# Mutating an antibody Fv against a MafI family immunity protein

The target is a MafI family immunity protein from Gammaproteobacteria.

Target sequence: MSFREKLEKKWKITIALLSEASVVLCECQGVGKYIAEYDEYLDHNELELALDMLEEAALEATSKPPKEIWVKLKEAAKSMGLEDRCEFYDQQIQNS

Starting Fv, numbered sequentially along each chain: VH: QVQLVQSGAEVKKPGASVKVSCKAFGYSLRYAQIHWVRQAPGQGLEWVGWINLYNEETNYAQKFQGRVTMTRDTSISTAYMELSRLRSDDTAVYYCARENKQNKSLYIWGQGTMVTVSS VL: DIQMTQSPSSVSASVGDRVTIACRASESIGNVPNWYQQRPGKAPQLLIYAAEFLQSGVPSRFSGSGSGTDFTLTINSLQPEDFATYYCQQARQYPLTFGGGTKLEIK

Predicted structure:
Amino acid sequence: MSFREKLEKKWKITIALLSEASVVLCECQGVGKYIAEYDEYLDHNELELALDMLEEAALEATSKPPKEIWVKLKEAAKSMGLEDRCEFYDQQIQNS
Amino acid sequence: QVQLVQSGAEVKKPGASVKVSCKAFGYSLRYAQIHWVRQAPGQGLEWVGWINLYNEETNYAQKFQGRVTMTRDTSISTAYMELSRLRSDDTAVYYCARENKQNKSLYIWGQGTMVTVSS
Amino acid sequence: DIQMTQSPSSVSASVGDRVTIACRASESIGNVPNWYQQRPGKAPQLLIYAAEFLQSGVPSRFSGSGSGTDFTLTINSLQPEDFATYYCQQARQYPLTFGGGTKLEIK
């Protein structure tokens, strides 16, 4: 598998994980602007910024989001090698 | 949209210090790795260092070790670079930029802050 | 430290021309060089990451290639907005290091 093919495969995995989280977040209230920005960043392959917007949505939702959201965000962060985020998401999971 | 906005131009005398701010709009800086890169008039780009805004870890180019301090205030989504014991050859535009951790590219840049050191 | 040697230091060209800019690393850096465009009086902007991938919003007339130590940026059919300075950057290790720049001037 070429370098390009390996990278594109990683991107597909990350995009799928982010999309799973966005579906759950869309059921929360008060998140519409963050989801709109997430969609734009995803369309432009700005995956870290897309993750940022889903995290902001989860933090700013008017009701506490279910633990599932933080689990999905952690899976996306892991697919991107973002260990600092995994630590923060673990804290959110524990506090759920 | 996400953007980085830096503090305004500074004029300093040799021996003074300068502290440049870099504020994020459109997202939290909680995890960002913020690089500082400078450019002397008519010259190329020179890496100063980075700060990891999650844990405050820093990495400074050897040339600046002992004179530069990078800090953060996540409550206002702001990173800082302070350079002390200024010399005339520190005159440059100082940029902050966010790293894409996947490829270490600098994909979001501030507008730059001109620091002029003159007697 | 990994030194990046960029050539030419300047090039004069006309709208519609093809320009190629070269960058050589002092040791192998794999597929991780990045390329930046800097217009006069503006901050640099990322053009290409990981040798060949276009950053979001970058026109398809820009392309990158190479691996190991030798990399190129190619601009096909120059446009007026392409007259700027271009920098390569190695991203294998810190300190991050940049090429000396290539100034692309209107002929």
């Amino acid at each position: 598998m070429s370098f390009r093919e390996k990278l594109e495969k990683k991107w597909k995995i990350t995009i799928a994980l982010l999309s799973e989280a966005s579906v759950v977040l869309c059921e929360c209230q008060g998140v519409g602007k963050y989801i709109a920005e997430y969609d734009e960043y995803l369309d432009h392959n700005e995956l870290e910024l897309a993750l940022d917007m889903l995290e902001e949505a989860a933090l700013e939702a008017t009701s506490k989001p279910p633990k599932e959201i933080w689990v999905k965000l952690k899976e996306a962060a892991k697919s991107m090698g973002l260990e600092d985020r995994c630590e923060f998401y673990d804290q959110q999971i524990q506090n759920s | 949209q996400v953007q980085l906005v830096q503090s305004g131009a500074e004029v300093k005398k040799p021996g003074a210090s300068v502290k440049v701010s870099c504020k994020a709009f459109g997202y939290s800086l909680r995890y960002a790795q913020i690089h500082w890169v400078r450019q002397a008039p008519g010259q190329g780009l020179e890496w100063v260092g980075w700060i990891n805004l999650y844990n405050e870890e820093t990495n400074y180019a050897q040339k600046f070790q002992g004179r530069v301090t990078m800090t953060r205030d996540t409550s206002i989504s702001t990173a800082y670079m302070e350079l002390s014991r200024l010399r005339s050859d520190d005159t440059a535009v100082y940029y902050c930029a966010r790293e894409n951790k996947q490829n270490k590219s600098l994909y979001i840049w501030g507008q730059g802050t001109m620091v002029t050191v003159s007697s | 430290d990994i030194q990046m040697t960029q050539s030419p230091s300047s090039v004069s060209a006309s709208v519609g021309d093809r320009v190629t800019i070269a960058c050589r690393a002092s040791e192998s850096i794999g597929n991780v060089p990045n390329w930046y465009q800097q217009r006069p009086g503006k901050a640099p902007q990322l053009l290409i990451y990981a040798a060949e991938f276009l950053q979001s919003g970058v026109p398809s007339r820009f392309s990158g290639s190479g691996s190991g130590t030798d990399f190129t940026l190619t601009i096909n059919s120059l446009q007026p907005e392409d007259f700027a300075t271009y920098y390569c950057q190695q991203a294998r290790q810190y300190p991050l290091t940049f090429g000396g720049g290539t100034k692309l001037e209107i002929k």

All structures and effects on binding described here come from calculation rather than experiment.

## Mutant 1

Heavy-chain S28N is combined with light-chain E52I and S56N. Initially, heavy-chain Ser28 grazes target Glu56, light-chain Glu52 pairs with target Arg4, and light-chain Ser56 rests against target His44 and Glu46.

The set is predicted to be neutral, so the starting design remains the baseline. Asn28 hydrogen-bonds to target Glu56, Ile52 trades the salt bridge for packing against target Phe3 and Arg4, and Asn56 retains only target His44. Gains and losses may cancel.

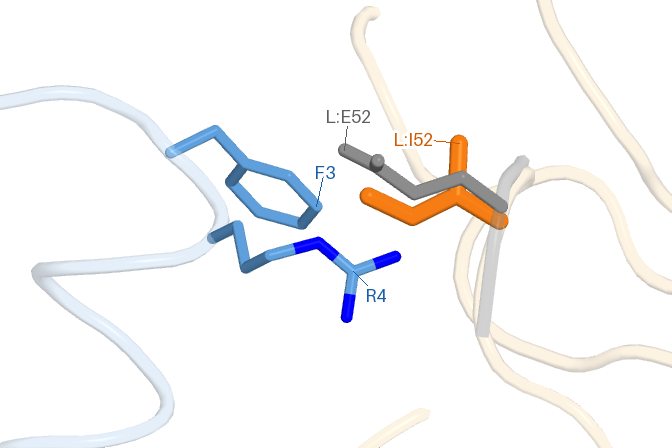
Light-chain E52I beside target Phe3 and Arg4, with the old side chain gray, the new one orange and target residues blue. Throughout, dashed lines are the polar contacts of just the one model drawn; the text goes by what most predictions agree on, which may be fewer bonds.

## Mutant 2

Heavy-chain K101Y and Q102M accompany light-chain N31H. In CDR-H3, Lys101 forms a salt bridge with target Asp84 and touches Glu48 and Leu82, while Gln102 hydrogen-bonds to the target Met80 backbone. Light-chain Asn31 meets target Phe3.

This mutant underperforms in silico. Tyr101 adds packing but lacks a charge, Met102 leaves target Met80 for Trp11, and light-chain His31 stays on target Phe3. The added packing may not repay the lost polar contacts.

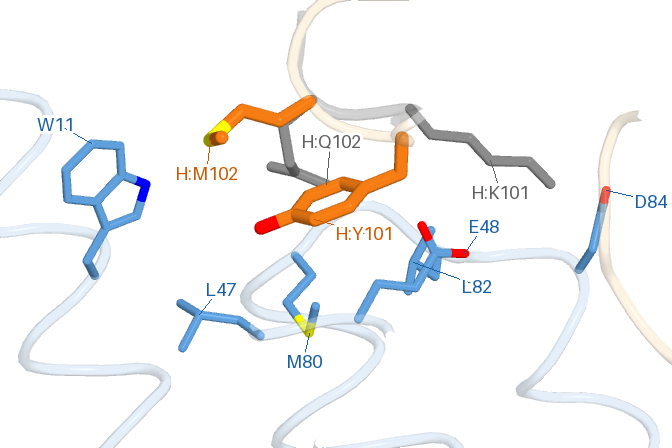
Heavy-chain K101Y and Q102M with target Trp11, Glu48, Met80, Leu82 and Asp84.

## Mutant 3

The mutations are heavy-chain Y54K and Y107K and light-chain Y49W. These tyrosines contact, respectively, target Asp84 and Glu87, target Leu49, and target Trp11.

The calculation disfavors the combination. Lys54 bonds to the target Asp84 backbone but leaves Glu87, Lys107 exchanges target Leu49 for a salt bridge with Glu46, and Trp49 adds target Leu7. Heavy-chain Asn52 loses its hydrogen bond to target Asp84. Complementary charge may be a poor substitute for aromatic packing here.

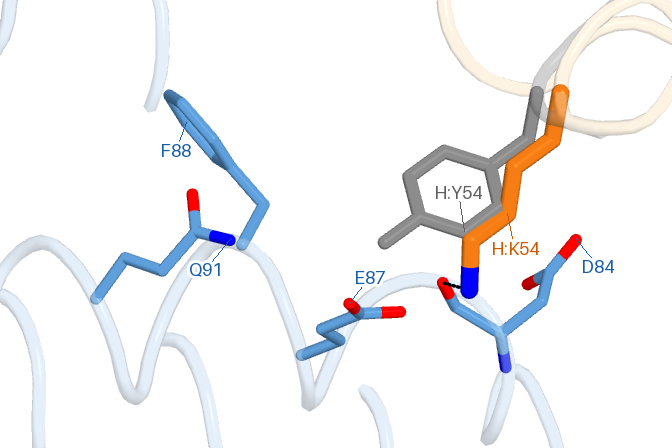
Heavy-chain Y54K near target Asp84, Glu87 and Phe88.

## Mutant 4

The heavy chain receives Y27L, R30N and K101F. Tyr27 skims target Asp52 and Met53, Arg30 pairs with target Glu55 and lies against Phe88, and Lys101 pairs with target Asp84.

The predicted effect is strongly deleterious. Leu27 packs more closely, but Asn30 disengages, Phe101 keeps only target Leu82, and heavy-chain Tyr31 loses its hydrogen bond to target Glu55. Stripping positive charge from loops facing an acidic surface is the likely cost.

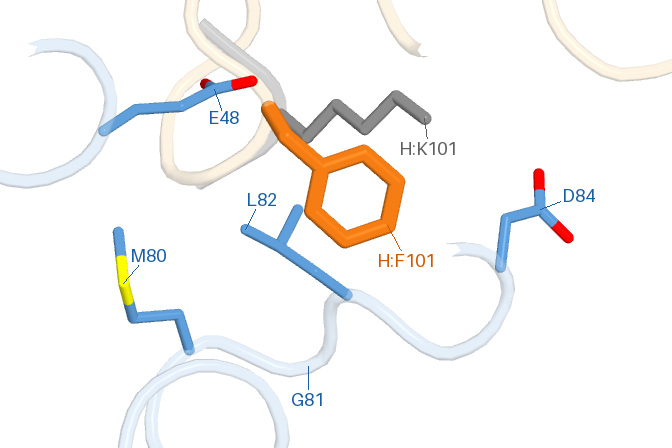
Heavy-chain K101F with target Glu48, Leu82 and Asp84.

## Mutant 5

Heavy-chain Y31H is paired with light-chain N31H. The tyrosine, in CDR-H1, hydrogen-bonds to target Glu55 and sits against Asp84, Arg85 and Phe88. The asparagine, in CDR-L1, touches target Phe3.

Strongly favored by the calculation, this pair becomes the baseline. Heavy-chain His31 keeps the tyrosine's contacts except target Asp84, and light-chain His31 still meets target Phe3. Heavy-chain Arg30 gains a salt bridge to target Glu56 and heavy-chain Tyr54 reaches target Phe88, although heavy-chain Lys101 releases target Asp84. The smaller heavy-chain ring may let its neighbors settle closer, but neither mutation is tested alone.

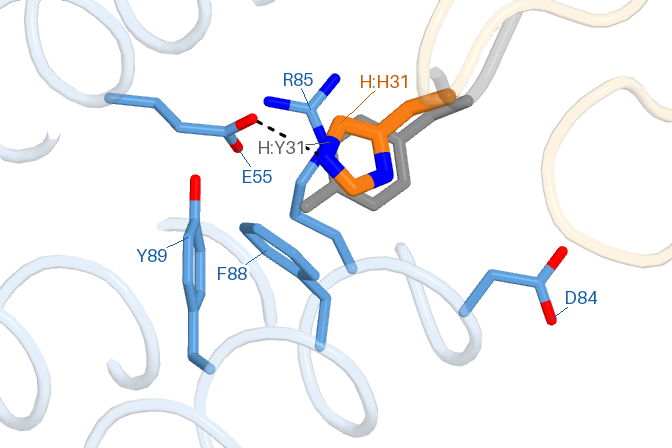
Heavy-chain Y31H among target Glu55, Asp84, Arg85 and Phe88.

## Mutant 6

Heavy-chain Y54K and N55H join light-chain S56V. In CDR-H2, Tyr54 covers target Asp84, Glu87 and Phe88, and Asn55 brushes target Asp84. Light-chain Ser56 only grazes target His44 and Glu46.

In silico, the mutant underperforms by a wide margin. Lys54 holds only target Asp84, His55 remains peripheral, and Val56 rests on target His44. Losing the broad tyrosine ring plausibly contributes, though the contacts do not explain the size of the drop.

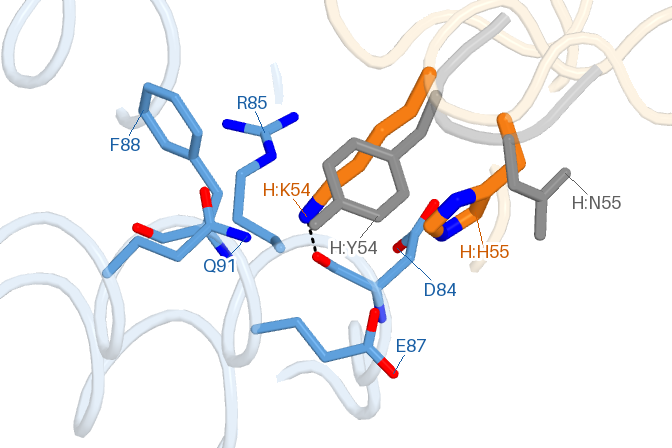
Heavy-chain Y54K and N55H beside target Asp84, Glu87 and Phe88.

## Mutant 7

Heavy-chain Y54R replaces the same tyrosine, while heavy-chain R98K alters an arginine that bridges target Glu48 and Asp52, close to the like-charged target Arg85.

The pair is predicted to be deleterious. Arg54 forms a salt bridge with target Glu87 but gives up the ring's packing, and Lys98 scarcely reaches the target. Lysine preserves charge, yet may lack the reach and branched hydrogen-bonding group needed at this position.

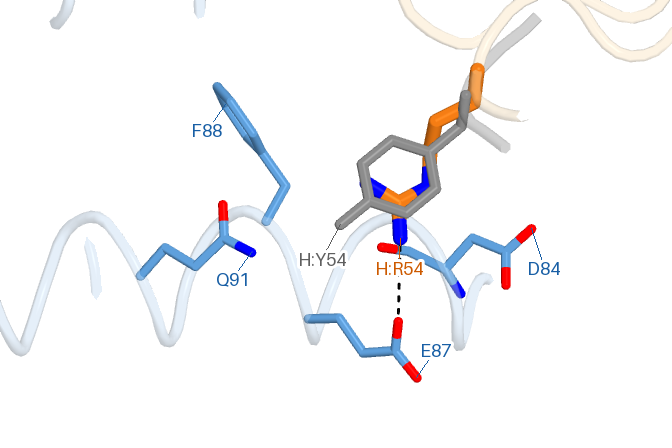
Heavy-chain Y54R with target Asp84, Glu87 and Phe88.

## Mutant 8

Heavy-chain S28K comes with light-chain Y49L and F53W. Ser28 lightly touches target Asp52 and Glu56, Tyr49 lies on target Trp11, and Phe53 spans target Phe3, Arg4, Leu7 and Trp11.

This set is heavily disfavored by the calculation. Lys28 finds no salt bridge, Leu49 nearly loses target Trp11, and Trp53 exchanges target Phe3 for Glu8. The original light-chain aromatics probably fit this largely hydrophobic patch better.

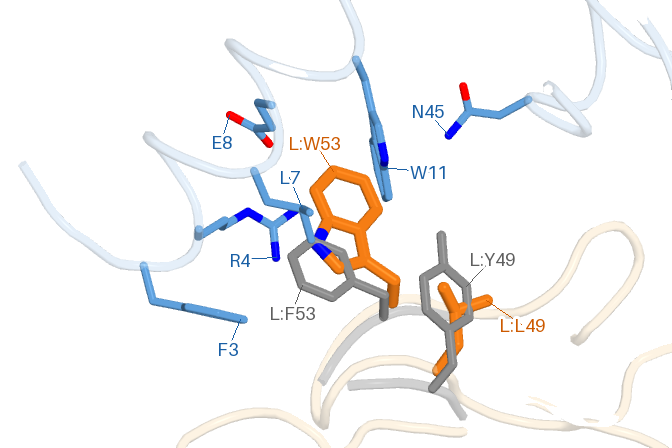
Light-chain F53W and Y49L against target Phe3, Arg4, Leu7, Glu8 and Trp11.

## Mutant 9

Here heavy-chain H31W and K101R accompany light-chain Q93R. His31 contacts target Glu55, Arg85 and Phe88, Lys101 contacts target Glu48 and Leu82, and Gln93 has no stable partner.

The mutant underperforms the baseline in silico. Trp31 retains the histidine's contacts, Arg101 pairs with target Asp84, and Arg93 stays unengaged. However, heavy-chain Arg30 leaves target Phe88 and heavy-chain Asn52 loses its bond to target Asp84, suggesting that the bulky indole displaces its neighbors.

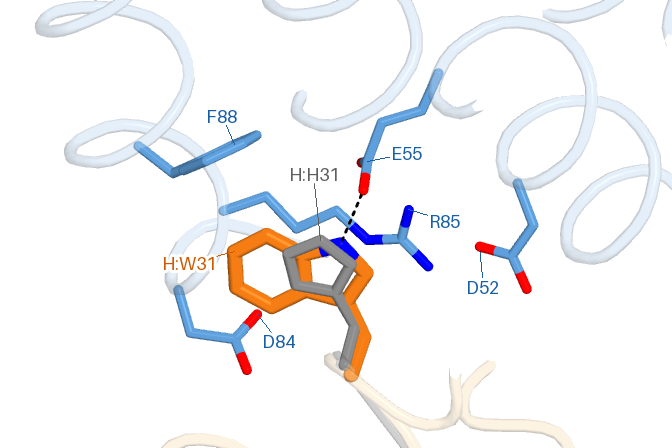
Heavy-chain H31W among target Glu55, Arg85 and Phe88.

## Mutant 10

Heavy-chain H31W now appears with heavy-chain A32N. His31 hydrogen-bonds to target Glu55, whereas Ala32 makes no lasting contact.

The calculation disfavors this pair. Trp31 keeps the bond and Asn32 remains off the target, but heavy-chain Arg30 and Asn52 suffer the same losses as before, and heavy-chain Tyr54 leaves target Glu87. The repetition supports crowding by tryptophan.

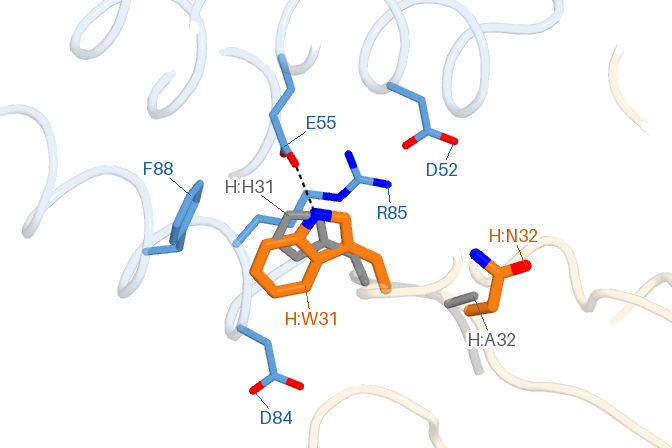
Heavy-chain H31W and A32N near target Glu55, Asp84, Arg85 and Phe88.

## Mutant 11

The heavy chain takes A32D, N55S and N100R. Ala32 has no target partner, Asn55 grazes target Asp84, and Asn100 grazes target Glu48.

Predicted binding is essentially unchanged, and the baseline stands. Neither Asp32 nor Ser55 engages the target. Arg100 pairs with target Glu46 and heavy-chain Lys101 regains target Asp84, but losses, including the salt bridge from heavy-chain Arg98 to target Glu48, may offset this.

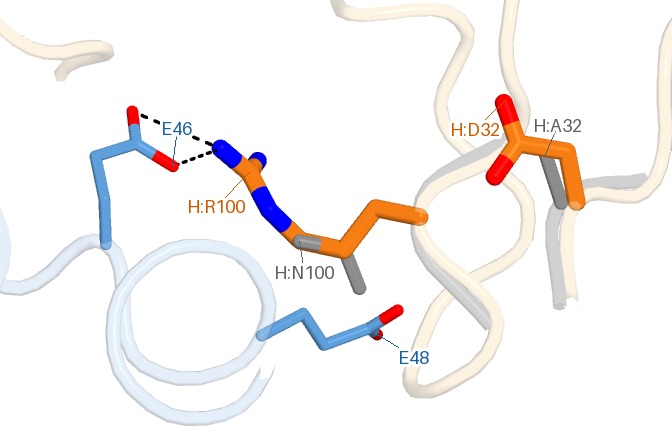
Heavy-chain N100R and A32D with target Glu46 and Glu48.

## Mutant 12

Heavy-chain R30L and H31K change adjacent residues. Arg30 bridges target Glu55 and Glu56, His31 hydrogen-bonds to target Glu55, and both lean on target Phe88.

The change is predicted to be severely deleterious. Lys31 keeps its packing and pairs with target Glu55, but Leu30 makes no stable contact. As in mutant 4, losing Arg30 seems costly, and a positive charge next door apparently cannot replace it.

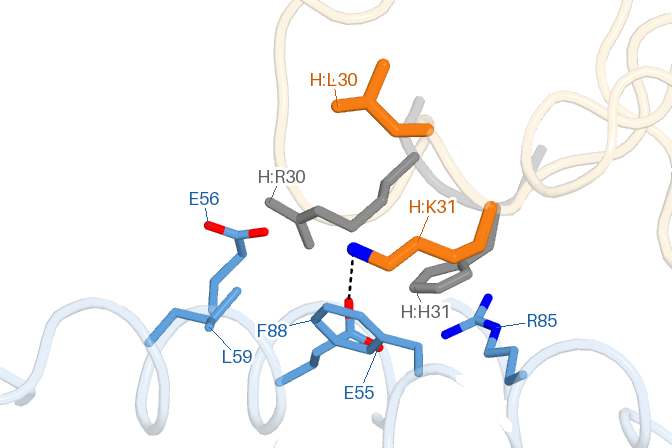
Heavy-chain H31K and R30L beside target Glu55, Glu56, Arg85 and Phe88.

## Mutant 13

In heavy-chain Y27F and N100D, the outgoing tyrosine skims target Asp52 and Met53, and the asparagine skims target Glu48.

The calculation shows no clear preference, so neither is kept. Phe27 remains a glancing contact, suggesting that the hydroxyl matters little. Asp100 sits near the like-charged target Glu48, and the contacts do not explain why this is tolerated.

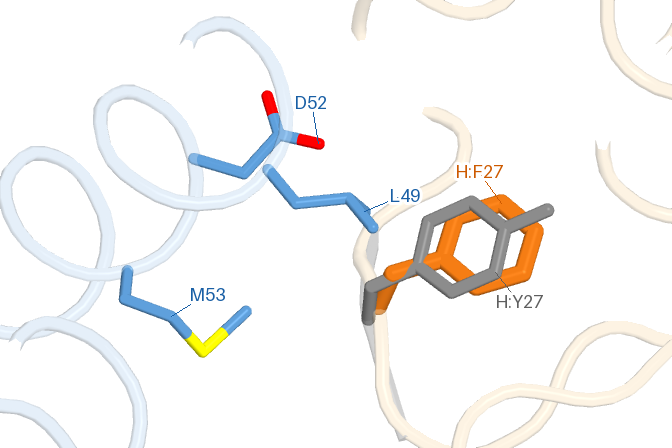
Heavy-chain Y27F near target Leu49, Asp52 and Met53.

## Mutant 14

Heavy-chain S28A is combined with light-chain Q55K. Ser28 brushes target Asp52 and Glu56, and Gln55 hydrogen-bonds to target Glu46.

The result is neutral in silico, leaving the baseline in place. Ala28 stays marginal, while Lys55 converts the hydrogen bond into a salt bridge. The cost of desolvating a charge may cancel the added attraction.

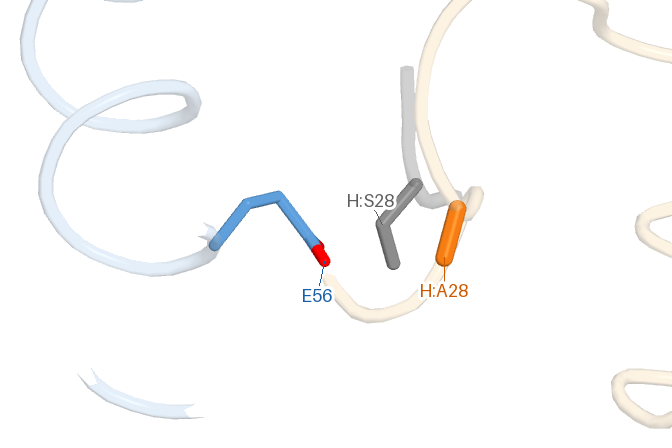
Heavy-chain S28A beside target Glu56.

## Mutant 15

This mutant carries heavy-chain H31W and K101Y with light-chain Q93R. His31 sits among target Glu55, Arg85 and Phe88, Lys101 has a backbone hydrogen bond with target Glu48 and touches Leu82, and Gln93 is unengaged.

Together they are predicted to be deleterious. Tyr101 keeps only target Leu82, and Arg93 finds no partner. With Trp31 present, heavy-chain Arg30, Asn52 and Tyr54 again lose contacts, consistent with an oversized ring.

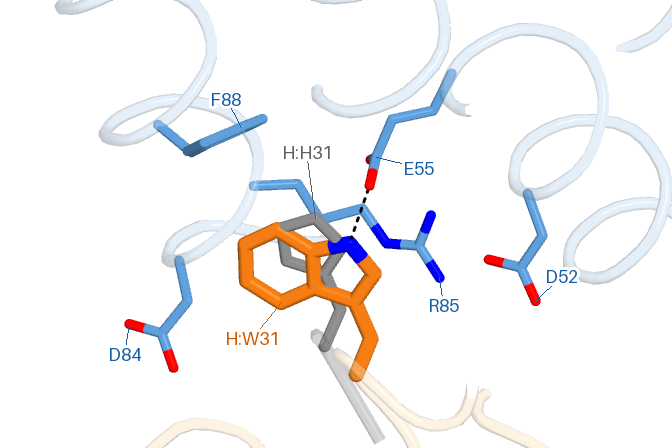
Heavy-chain H31W with target Glu55, Asp84, Arg85 and Phe88.

## Mutant 16

Heavy-chain Y54K is paired with light-chain Q55K. Tyr54 lies across target Asp84, Glu87 and Phe88, and Gln55 bonds to target Glu46.

The pair is disfavored by the calculation. Lys54 and Lys55 form salt bridges with target Glu87 and Glu46, respectively, but the ring's packing disappears. Since Q55K was tolerated in mutant 14, Y54K is the likelier cause.

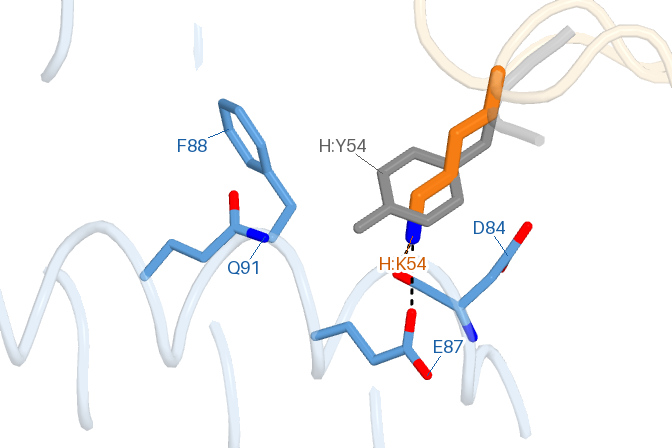
Heavy-chain Y54K beside target Asp84, Glu87, Phe88 and Gln91.

## Mutant 17

Heavy-chain Y54R and K101T replace the tyrosine on target Asp84, Glu87 and Phe88 and the lysine on target Glu48 and Leu82.

This combination underperforms in silico. Thr101 adds a hydrogen bond to target Glu48, but Arg54 touches only target Asp84. Lost aromatic packing again offers an explanation, although removing the lysine's charge may contribute.

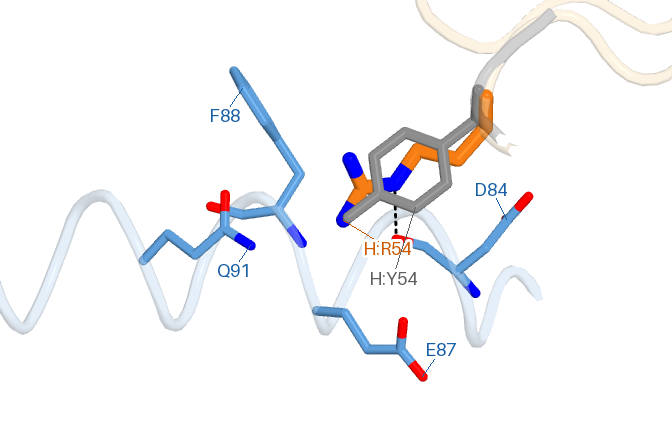
Heavy-chain Y54R near target Asp84, Glu87 and Phe88.

## Mutant 18

The heavy chain receives L29I, N100R and K101R. Leu29 has no persistent target contact, Asn100 grazes target Glu48, and Lys101 meets target Glu48 and Leu82.

The set is predicted to be beneficial and becomes the baseline. Arg100 pairs with target Glu46, and Arg101 adds a salt bridge to target Asp84 while preserving the lysine's contacts. Ile29 stays off the target, but heavy-chain Tyr27 and Ser28 now settle against target Leu49 and Glu56. The arginines plausibly suit this acidic surface. Each appeared earlier in a mutant that brought no gain, however, so the credit belongs to the combination.

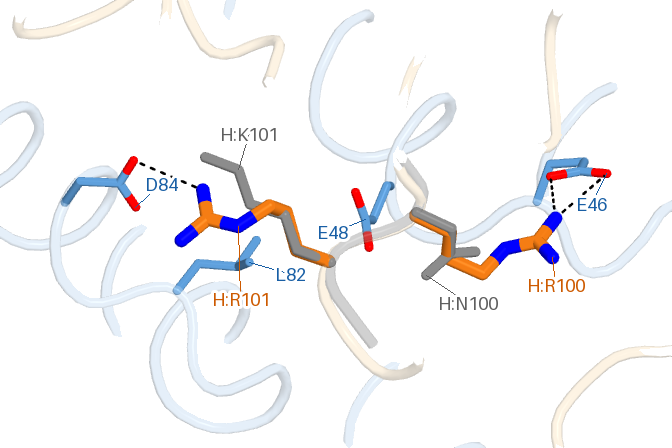
Heavy-chain K101R and N100R with target Glu46, Glu48, Leu82 and Asp84.

## What the target wants from a binder

The best design is mutant 18, which carries heavy-chain L29I, Y31H, N100R and K101R plus light-chain N31H, and far outperforms the starting Fv in silico.

Final sequence: VH: QVQLVQSGAEVKKPGASVKVSCKAFGYSIRHAQIHWVRQAPGQGLEWVGWINLYNEETNYAQKFQGRVTMTRDTSISTAYMELSRLRSDDTAVYYCARERRQNKSLYIWGQGTMVTVSS VL: DIQMTQSPSSVSASVGDRVTIACRASESIGHVPNWYQQRPGKAPQLLIYAAEFLQSGVPSRFSGSGSGTDFTLTINSLQPEDFATYYCQQARQYPLTFGGGTKLEIK

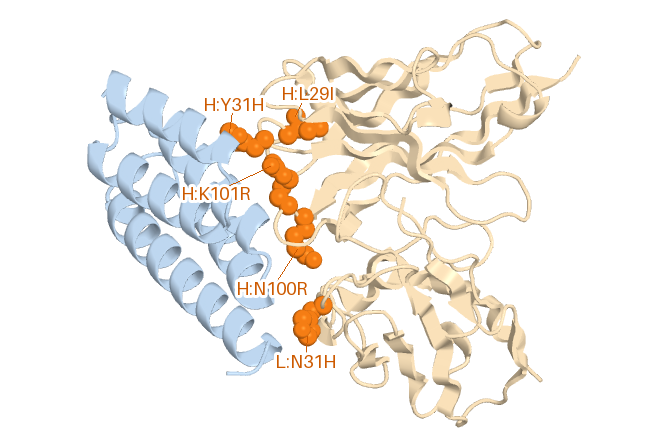
The final complex, with the target pale blue, the binder pale orange and the side chains that differ from the start as orange spheres.

The predictions favor long, positive side chains where they can reach the target's carboxylates. In the heavy chain, Arg30 serves target Glu55 and Glu56, Arg98 target Asp52, Arg100 target Glu46, and Arg101 target Asp84.

They also favor rings of suitable size. Around target Phe88, these are a compact, hydrogen-bonding histidine at heavy-chain position 31 and a tyrosine at heavy-chain position 54. On the target patch formed by Phe3, Leu7 and Trp11, they are light-chain His31, Tyr49 and Phe53.

Because the mutations come in groups, what to avoid is an inference. The calculation disfavors designs that remove heavy-chain Arg30, shorten heavy-chain Arg98 to lysine, or alter light-chain Tyr49 and Phe53 together. It also disfavors heavy chains with tryptophan at 31, an aromatic residue at 101, or lysine or arginine at 54. Even on this acidic target, added positive charge appears useful only where it preserves the existing aromatic packing.